Mutating a nanobody against a GPW/gp25 family protein

The starting design was a nanobody set against a GPW/gp25 family protein from Kordiimonadales, with its loops along a helical face and its framework reaching the neighbouring strands. All structures and outcomes here were computed, so every statement about binding is a prediction rather than a measurement.

Target, possibly a single domain of the protein: MVTLEEDIVQSLIILLGTTPGERPMRPDYGCDLHRYLFEELDDSLCRYLRNLIQIAINRYEPRIDLNSVEYRADTAIGLIEFDIVYSVRTTSKVGNIVYPLYLEGGQPA

Starting nanobody: QVQLQESGGGLVQAGGSLRLSCAASGSIGSIIGRTWYRQAPGKQREWVATMLGDGTTDYASSVEGRFTLSRDNAKNTVYLQMNSLKPEDTAVYYCNLDDDDGEYWGQGTQVTVSS

Backbone model:
């Protein structure tokens, strides 16, 4: 049996890992992060993906109030880590996850 | 460089309305998003609403139905219309602009909702 807090974490991971269109009964569900796997890692891309994450969470995870999404990037390995901070509505407890996204695109030539 | 100028904050009774403005000036690139955040004393900053460059809007569930984003592209200004205000909406409201060159923040404007 998972706690509410554990279930929310699992739901966020599933949401962010799901590409829209993968779920026939919920074609808008997900976050289109994988569309950008072959893009060059730069700060503009990170900010765009952060905004996509904010919107997806607000639409599809109603048990939380989203506080912030911050990011840090490691261009040497193509990694963006999103630090997602939220408040659980029923308990008012603050939670957070770090969601890693590894880009397969090359570094700038 | 982009400068953001917030206005429209103040003191209002519960159930009242305010309209916040965030005017952008300077060398504004391709807009990725324009966002309002808020922070109450002793609490973490909270996302309120975002307008993407194409005009798509989304809102935190705590404000949906009560707050509305709009924009005036000729003035590079976004507005946050806040209706049916509650004491829980009391916070410093910050605007944020992401463009293709950087991320920019306003200074914050205080909104106080009395019961």
């Amino acid at each position: 049996m998972v706690t509410l807090e554990e279930d929310i974490v699992q739901s966020l991971i599933i949401l962010l890992g799901t590409t829209p269109g993968e779920r026939p009964m919920r074609p808008d569900y997900g976050c289109d992060l994988h569309r950008y796997l072959f893009e060059e890692l730069d700060d503009s891309l990170c900010r765009y993906l952060r905004n996509l994450i904010q919107i997806a969470i607000n639409r599809y995870e109603p048990r939380i109030d989203l506080n912030s999404v911050e990011y840090r990037a490691d261009t040497a390995i193509g990694l963006i880590e999103f630090d997602i901070v939220y408040s659980v509505r029923t308990t008012s407890k603050v939670g957070n996850i770090v969601y890693p996204l590894y880009l397969e695109g090359g570094q700038p030539a | 460089q982009v400068q953001l100028q917030e206005s429209g904050g103040g003191l209002v009774q519960a159930g009242g309305s305010l309209r916040l403005s965030c005017a952008a000036s300077g060398s504004i690139g391709s807009i990725i998003g324009r966002t309002w955040y808020r922070q109450a004393p002793g609490k973490q900053r909270e996302w309120v609403a975002t307008m993407l460059g194409d005009g798509t809007t989304d809102y935190a569930s705590s404000v949906e139905g009560r707050f509305t984003l709009s924009r005036d592209n000729a003035k590079n200004t976004v507005y946050l219309q806040m209706n049916s205000l509650k004491p829980e909406d009391t916070a410093v409201y910050y605007c944020n602009l992401d463009d293709d060159d950087g991320e920019y923040w306003g200074q914050g404007t205080q909104v106080t909702v009395s019961s």

Numbering runs sequentially along each chain and follows no antibody scheme. In CDR1, the binder's Ile32 lay against target Ser44 and Tyr48. In CDR2, Leu52 rested on target Asn51 and Ile55, with the binder's Asp58 nearby. In CDR3, Asp98 and Glu103 formed salt bridges in the target's Arg47/Arg50 patch. From the framework, Tyr37 hydrogen-bonded to target Gln54, Arg45 paired with target Glu70, and the Trp47 backbone bonded to that of target Leu66 and Asn67.

The first mutant, I32T, changed the CDR1 isoleucine that lay against target Ser44 and Tyr48. It was predicted to bind worse, and no reliable pose emerged. Threonine is smaller and more polar, so it probably covered the tyrosine ring less well.

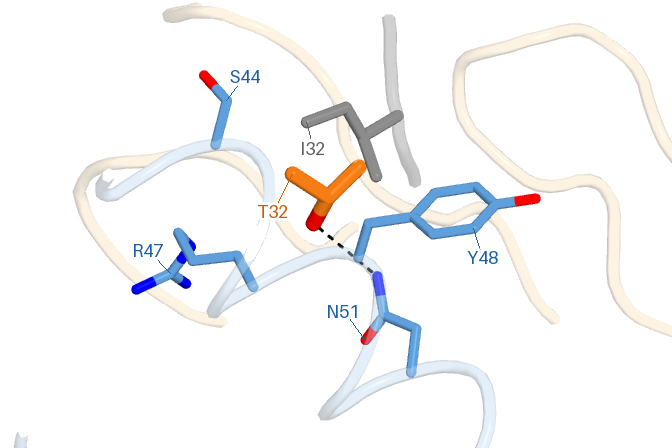
I32T near target Ser44, Arg47, Tyr48 and Asn51, with the old side chain in gray, the new one in orange and target residues in blue. Only one of the repeated predictions is pictured each time, with dashes for its possible hydrogen bonds; the text goes by what most predictions agree on, which may be fewer bonds.

Next door, G33P replaced a binder glycine that had no consistent contact with the target. This mutation was expected to reduce affinity, and the mutant's placement was uncertain. Proline restricts the backbone far more than glycine and may have distorted CDR1.

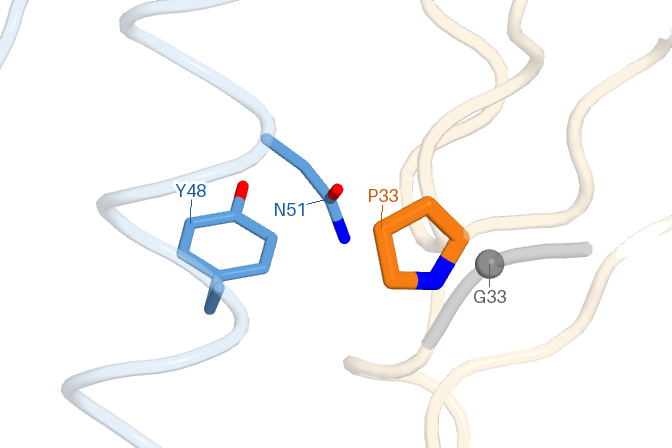
G33P with target Tyr48 and Asn51.

D58N/D100Q altered two loops at once. The binder's Asp58 had packed on target Ile55, hydrogen-bonded to target Asn58 and formed a salt bridge with target Arg59, while Asp100 in CDR3 only grazed target Ser44 and Arg47. The pair was predicted to be advantageous and became the best design so far. The new asparagine stayed on Ile55 and hydrogen-bonded to Arg59, and the Gln100 backbone bonded to Arg47. The binder's Trp47 gained contact with Ile55 but lost its backbone bonds, and its Arg45 lost the salt bridge. This mutant alone could not show which mutation helped.

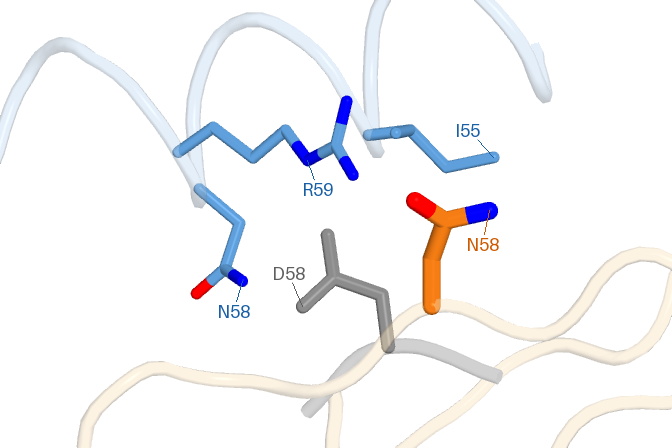
D58N with target Ile55, Asn58 and Arg59.

Q100W put tryptophan in place of the CDR3 glutamine whose backbone bonded to target Arg47. Predicted binding was far worse, with no dependable pose. The large ring may have crowded the helix or disturbed the loop's shape.

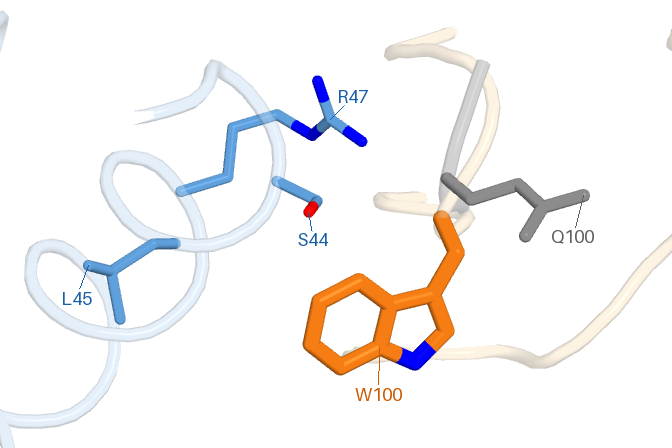
Q100W with target Ser44, Leu45 and Arg47.

The binder's Asp98 packed on target Arg47, formed salt bridges with Arg47 and Arg50, and hydrogen-bonded to Asn51. Removing its side chain with D98G was predicted to be damaging. Glycine merely brushed Arg47, which suggested that the carboxylate had been an important anchor between the arginines.

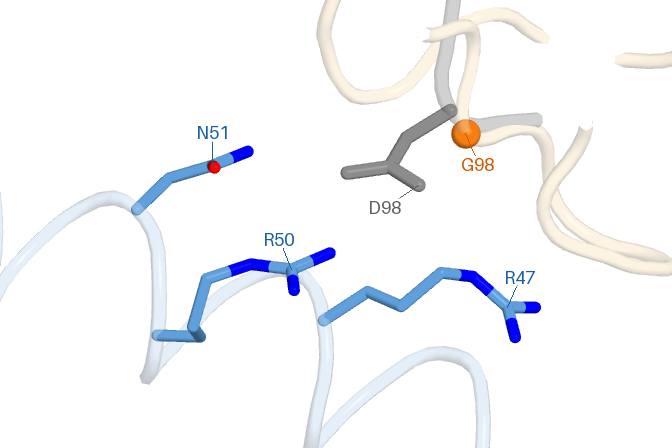
D98G with target Arg47, Arg50 and Asn51.

Y59F took the hydroxyl off a CDR2 tyrosine that had no steady target contact in the best design so far. The mutation was predicted to be tolerated, with little change, and was not kept. Phe59 made a backbone hydrogen bond to target Asn58, and the hydroxyl seemed dispensable.

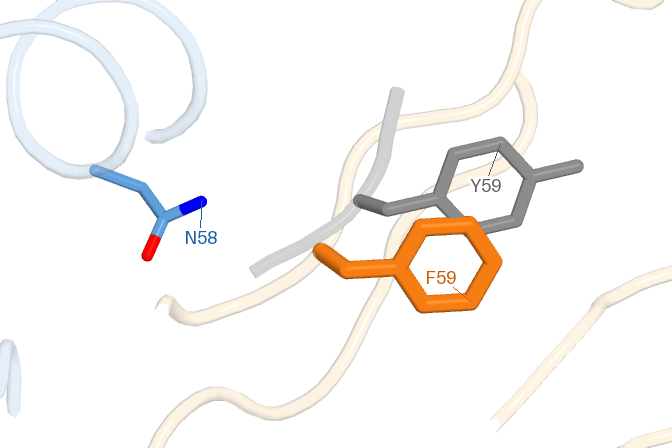
Y59F with target Asn58.

In CDR3, D101N neutralized an aspartate that only skimmed target Arg47. Affinity was expected to stay about the same, and Asp101 was retained. Asparagine touched Arg47 just as lightly, so this charge was probably too peripheral to matter much.

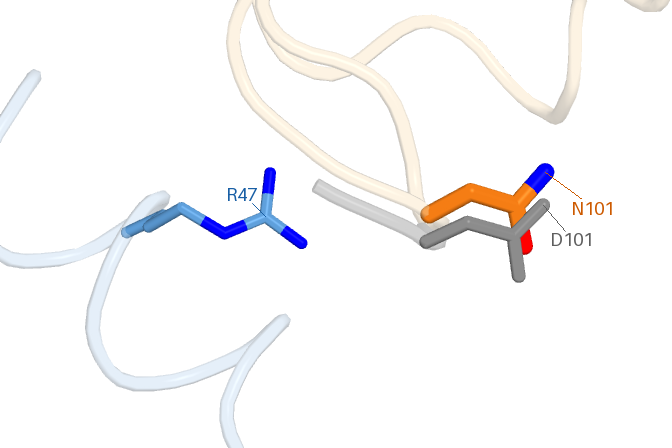
D101N with target Arg47.

N58S shortened the binder residue that lay on target Ile55 and hydrogen-bonded to target Arg59. The mutant was predicted to bind about as well and was not adopted. Serine kept the Ile55 contact and bonded to target Asn58 instead. The binder's Arg45 salt bridge and Trp47 backbone bonds returned, while Trp47 left Ile55, so the gains and losses may have cancelled.

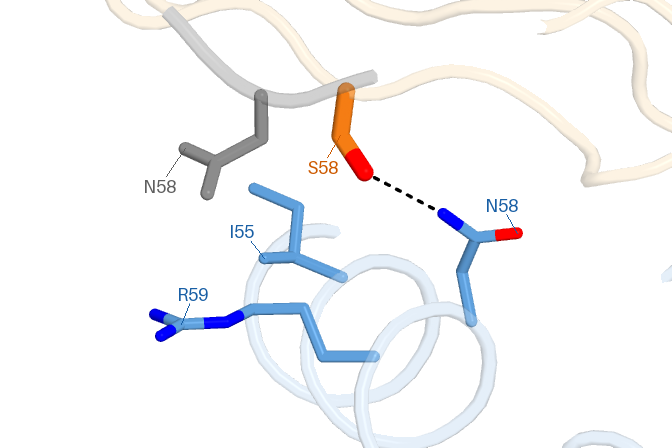
N58S with target Ile55, Asn58 and Arg59.

D98V placed a branched, nonpolar side chain where the binder's aspartate engaged target Arg47, Arg50 and Asn51. It was expected to reduce affinity sharply, and it gave no trustworthy pose. Valine can neither pair with arginine nor accept a side-chain hydrogen bond, and it may have left these polar groups covered but unpartnered.

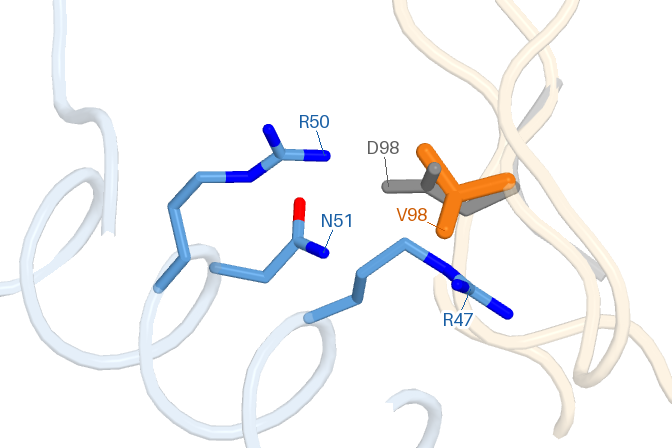
D98V, laid onto the earlier design's pose, with target Arg47, Arg50 and Asn51.

Y59N exchanged the binder's Tyr59, still without a consistent target contact, for a small amide. It was predicted to bind better and became the best design so far. The Asn59 backbone hydrogen-bonded to target Asn58. Phenylalanine had made that same bond without benefit, so the contacts did not explain the gain.

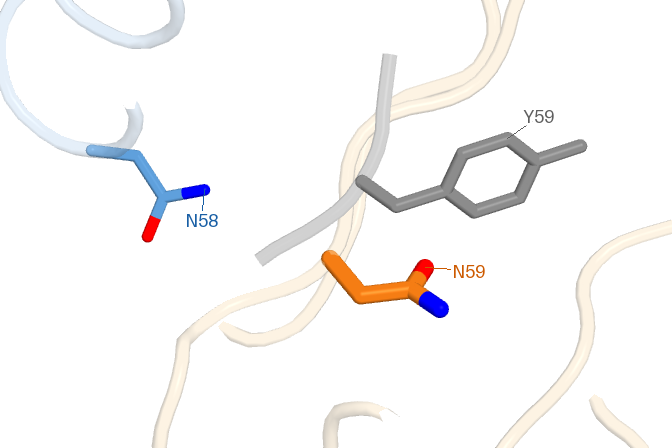
Y59N with target Asn58.

In this new background, the binder's Asn58 only packed on target Ile55. N58Y was predicted to be tolerated but no better, and asparagine stayed. Tyrosine lay against both Ile55 and target Arg59, so there appeared to be room for a ring but little reward for it.

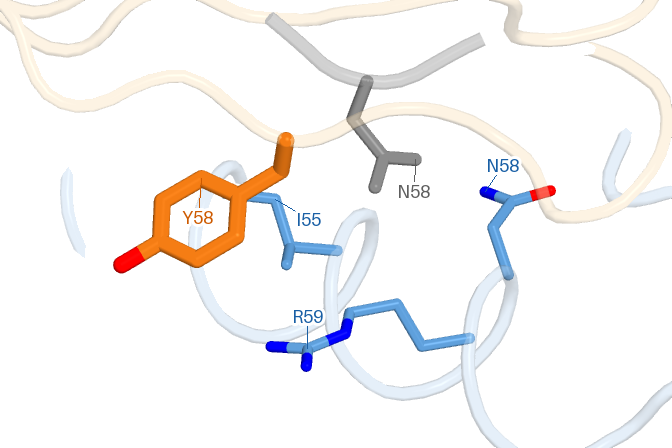
N58Y with target Ile55, Asn58 and Arg59.

N58D restored the original aspartate in place of the binder asparagine resting on target Ile55. The reversal was predicted to be damaging, even though aspartate kept that packing and regained the hydrogen bond to target Asn58 and the salt bridge with target Arg59. Perhaps a charge on so short a side chain cost more to strip of water than these bonds repaid. The result also suggested that D58N had contributed to the earlier double mutant's gain.

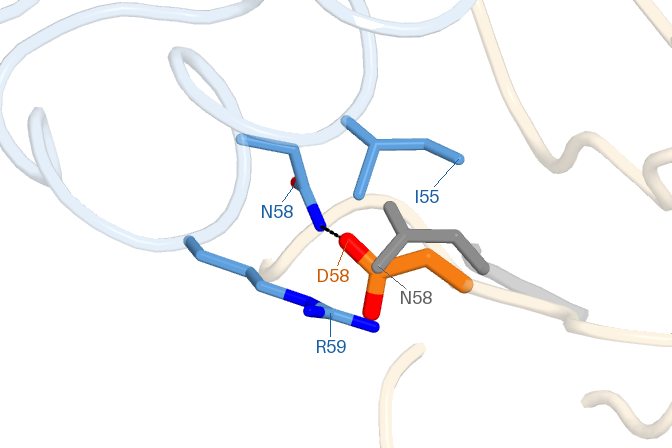
N58D with target Ile55, Asn58 and Arg59.

D98W brought a large aromatic ring to the CDR3 position that contacted target Arg47, Arg50 and Asn51. This mutant was predicted to bind far worse and could not be placed with confidence. Tryptophan can stack on arginine, but here it removed the negative charge and was probably too bulky as well.

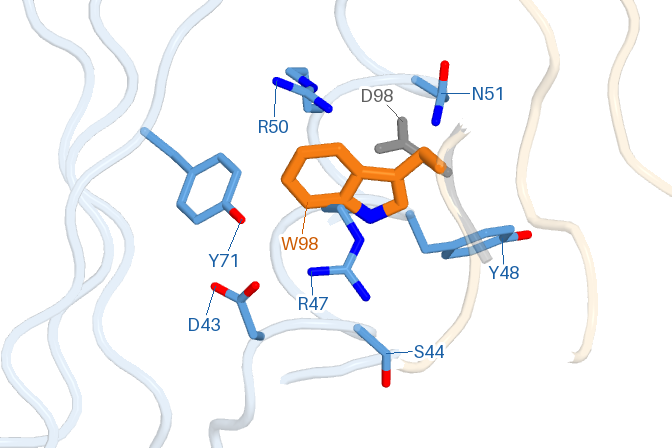
D98W, laid onto the earlier design's pose, with target residues including Arg47, Tyr48, Arg50 and Asn51.

N58E replaced the binder asparagine on target Ile55 with a longer, acidic residue. It was expected to enhance affinity and was carried forward. Glutamate packed on target Ile55, Asn58 and Arg59, hydrogen-bonded to that Asn58 and formed a salt bridge with Arg59. Elsewhere, the binder's Trp47 gained packing on target Gln54, and Asp98 lost its bond to target Asn51. Since aspartate had offered the same charge and polar bonds, the advantage probably came from the extra methylene, which allowed wider packing and perhaps a better-placed carboxylate.

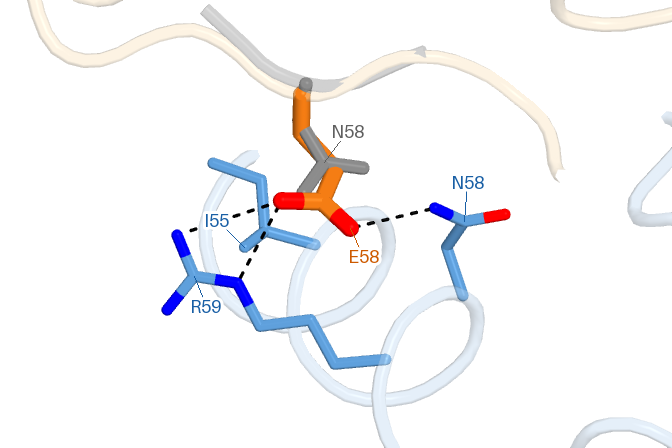
N58E with target Ile55, Asn58 and Arg59.

L52I changed the shape, though not the size, of the CDR2 leucine lying on target Asn51 and Ile55. The swap was expected to reduce affinity. Isoleucine kept Asn51 but lost Ile55, probably because branching nearer the backbone pulled its bulk away from that hydrophobic partner.

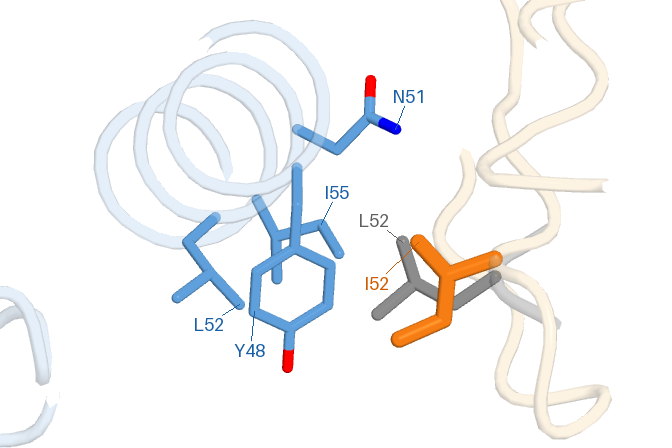
L52I with target Tyr48, Asn51, Leu52 and Ile55.

E58S/Q100E moved a negative charge from CDR2 to CDR3. The binder's Glu58 had engaged target Ile55, Asn58 and Arg59, while Gln100 by then only grazed target Ser44 and Arg47. Together the mutations were predicted to be damaging. Serine kept the Ile55 packing and the bond to target Asn58 but lost Arg59. The binder's Glu100 and Gly102 backbones bonded to target Arg47, Ile32 packed on it, and Asp98 regained target Asn51. Losing Glu58 plausibly outweighed these gains, although the two mutations were not tested separately here.

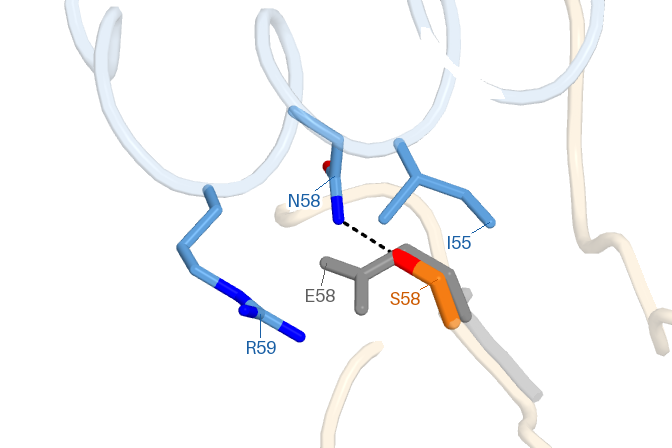
E58S with target Ile55, Asn58 and Arg59.

D99T altered a CDR3 residue that bonded to target Arg47 through its backbone. The mutant was predicted to bind better and became the best design so far. Threonine kept that bond, while the binder's Asp98 recovered its hydrogen bond to target Asn51 and Gln100 gained one to target Ser44. The benefit may have been indirect, through a better-seated loop or less repulsion among its acidic residues.

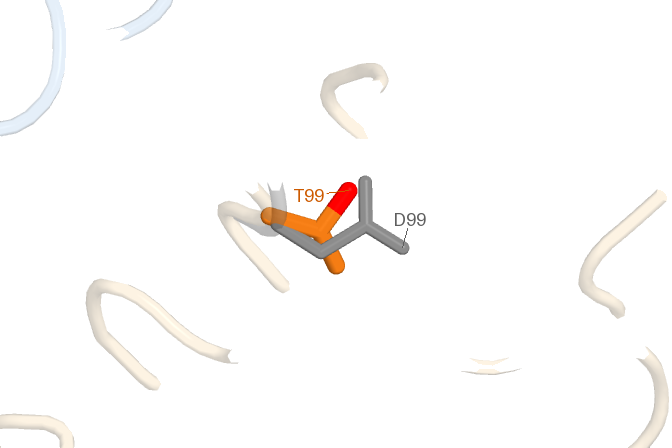
D99T, with no target residue close enough to be drawn.

Q100D returned the starting aspartate to the binder position where glutamine now hydrogen-bonded to target Ser44. This mutation was predicted to be advantageous and was kept. Asp100 exchanged the Ser44 bond for a backbone bond to target Arg47, and the binder's Glu103 came near the like-charged target Glu70. With position 99 now neutral, an acid here may have suited the basic patch, though it formed no salt bridge.

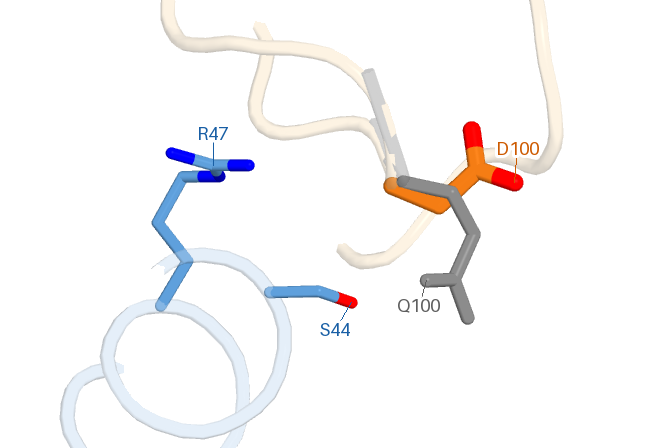
Q100D with target Ser44 and Arg47.

D98P replaced the binder aspartate that now packed on target Arg47, paired with Arg50 and bonded to Asn51. It was expected to reduce affinity greatly. Proline kept only the Arg47 packing. The binder's Glu103 settled against Arg47 and away from target Glu70, but Asp100 lost its backbone bond. The missing carboxylate probably mattered, as in the other mutants at position 98, and proline may also have bent the loop.

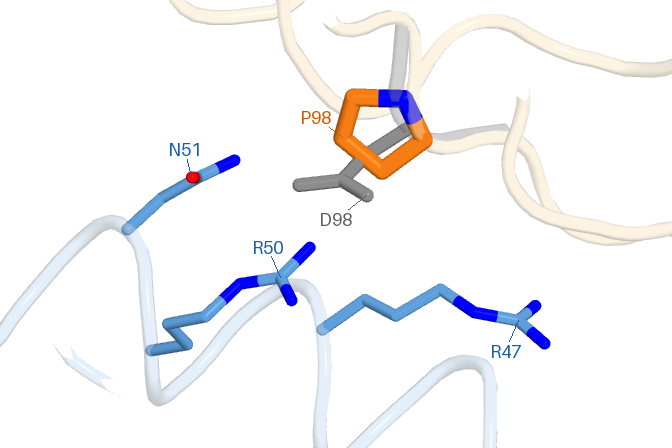
D98P with target Arg47, Arg50 and Asn51.

The best design overall carried D58E/Y59N/D99T relative to the start, with position 100 back at aspartate. It was predicted to bind far better than the starting nanobody, and its interface was modelled with confidence.

Final nanobody: QVQLQESGGGLVQAGGSLRLSCAASGSIGSIIGRTWYRQAPGKQREWVATMLGDGTTENASSVEGRFTLSRDNAKNTVYLQMNSLKPEDTAVYYCNLDTDDGEYWGQGTQVTVSS

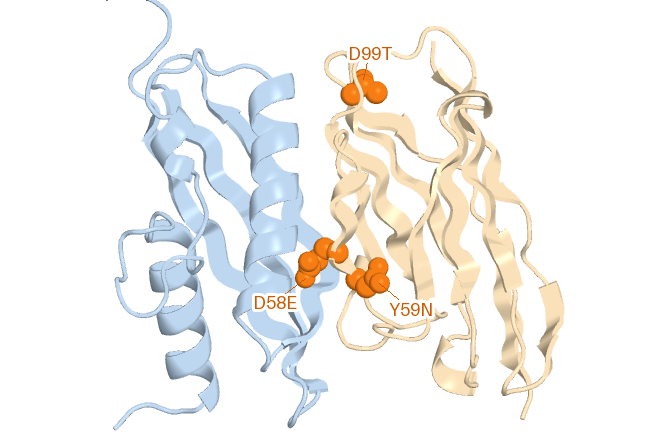
The whole final complex, with the target in pale blue, the binder in pale orange and the side chains that differ from the start as orange spheres.

Overall, the predictions favored acidic residues placed precisely against the target's arginines. At the Arg47, Arg50 and Asn51 patch, they favored aspartate at binder position 98 over glycine, valine, tryptophan and proline, with Glu103 also pairing with Arg50. At target Ile55, Asn58 and Arg59, they favored glutamate at binder position 58, where asparagine, serine and tyrosine were intermediate and aspartate fell below asparagine. Charge alone was therefore not enough. The preferred CDR3 had threonine at 99 and aspartate at 100, both bonding to target Arg47 through the backbone, and CDR2 did best with asparagine at 59.

The predictions also favored well-fitted hydrophobic side chains, with Ile32 against target Tyr48 and Leu52 against target Ile55. The framework supplied further contacts, Tyr37 with target Gln54, Arg45 with Glu70, Trp47 with Leu66 and Asn67, and Ser61 with Arg89, though these positions were never mutated. The changes to avoid, by prediction, were losing the acid at binder position 98, adding tryptophan at 100 or proline at 33, and using threonine at 32 or isoleucine at 52.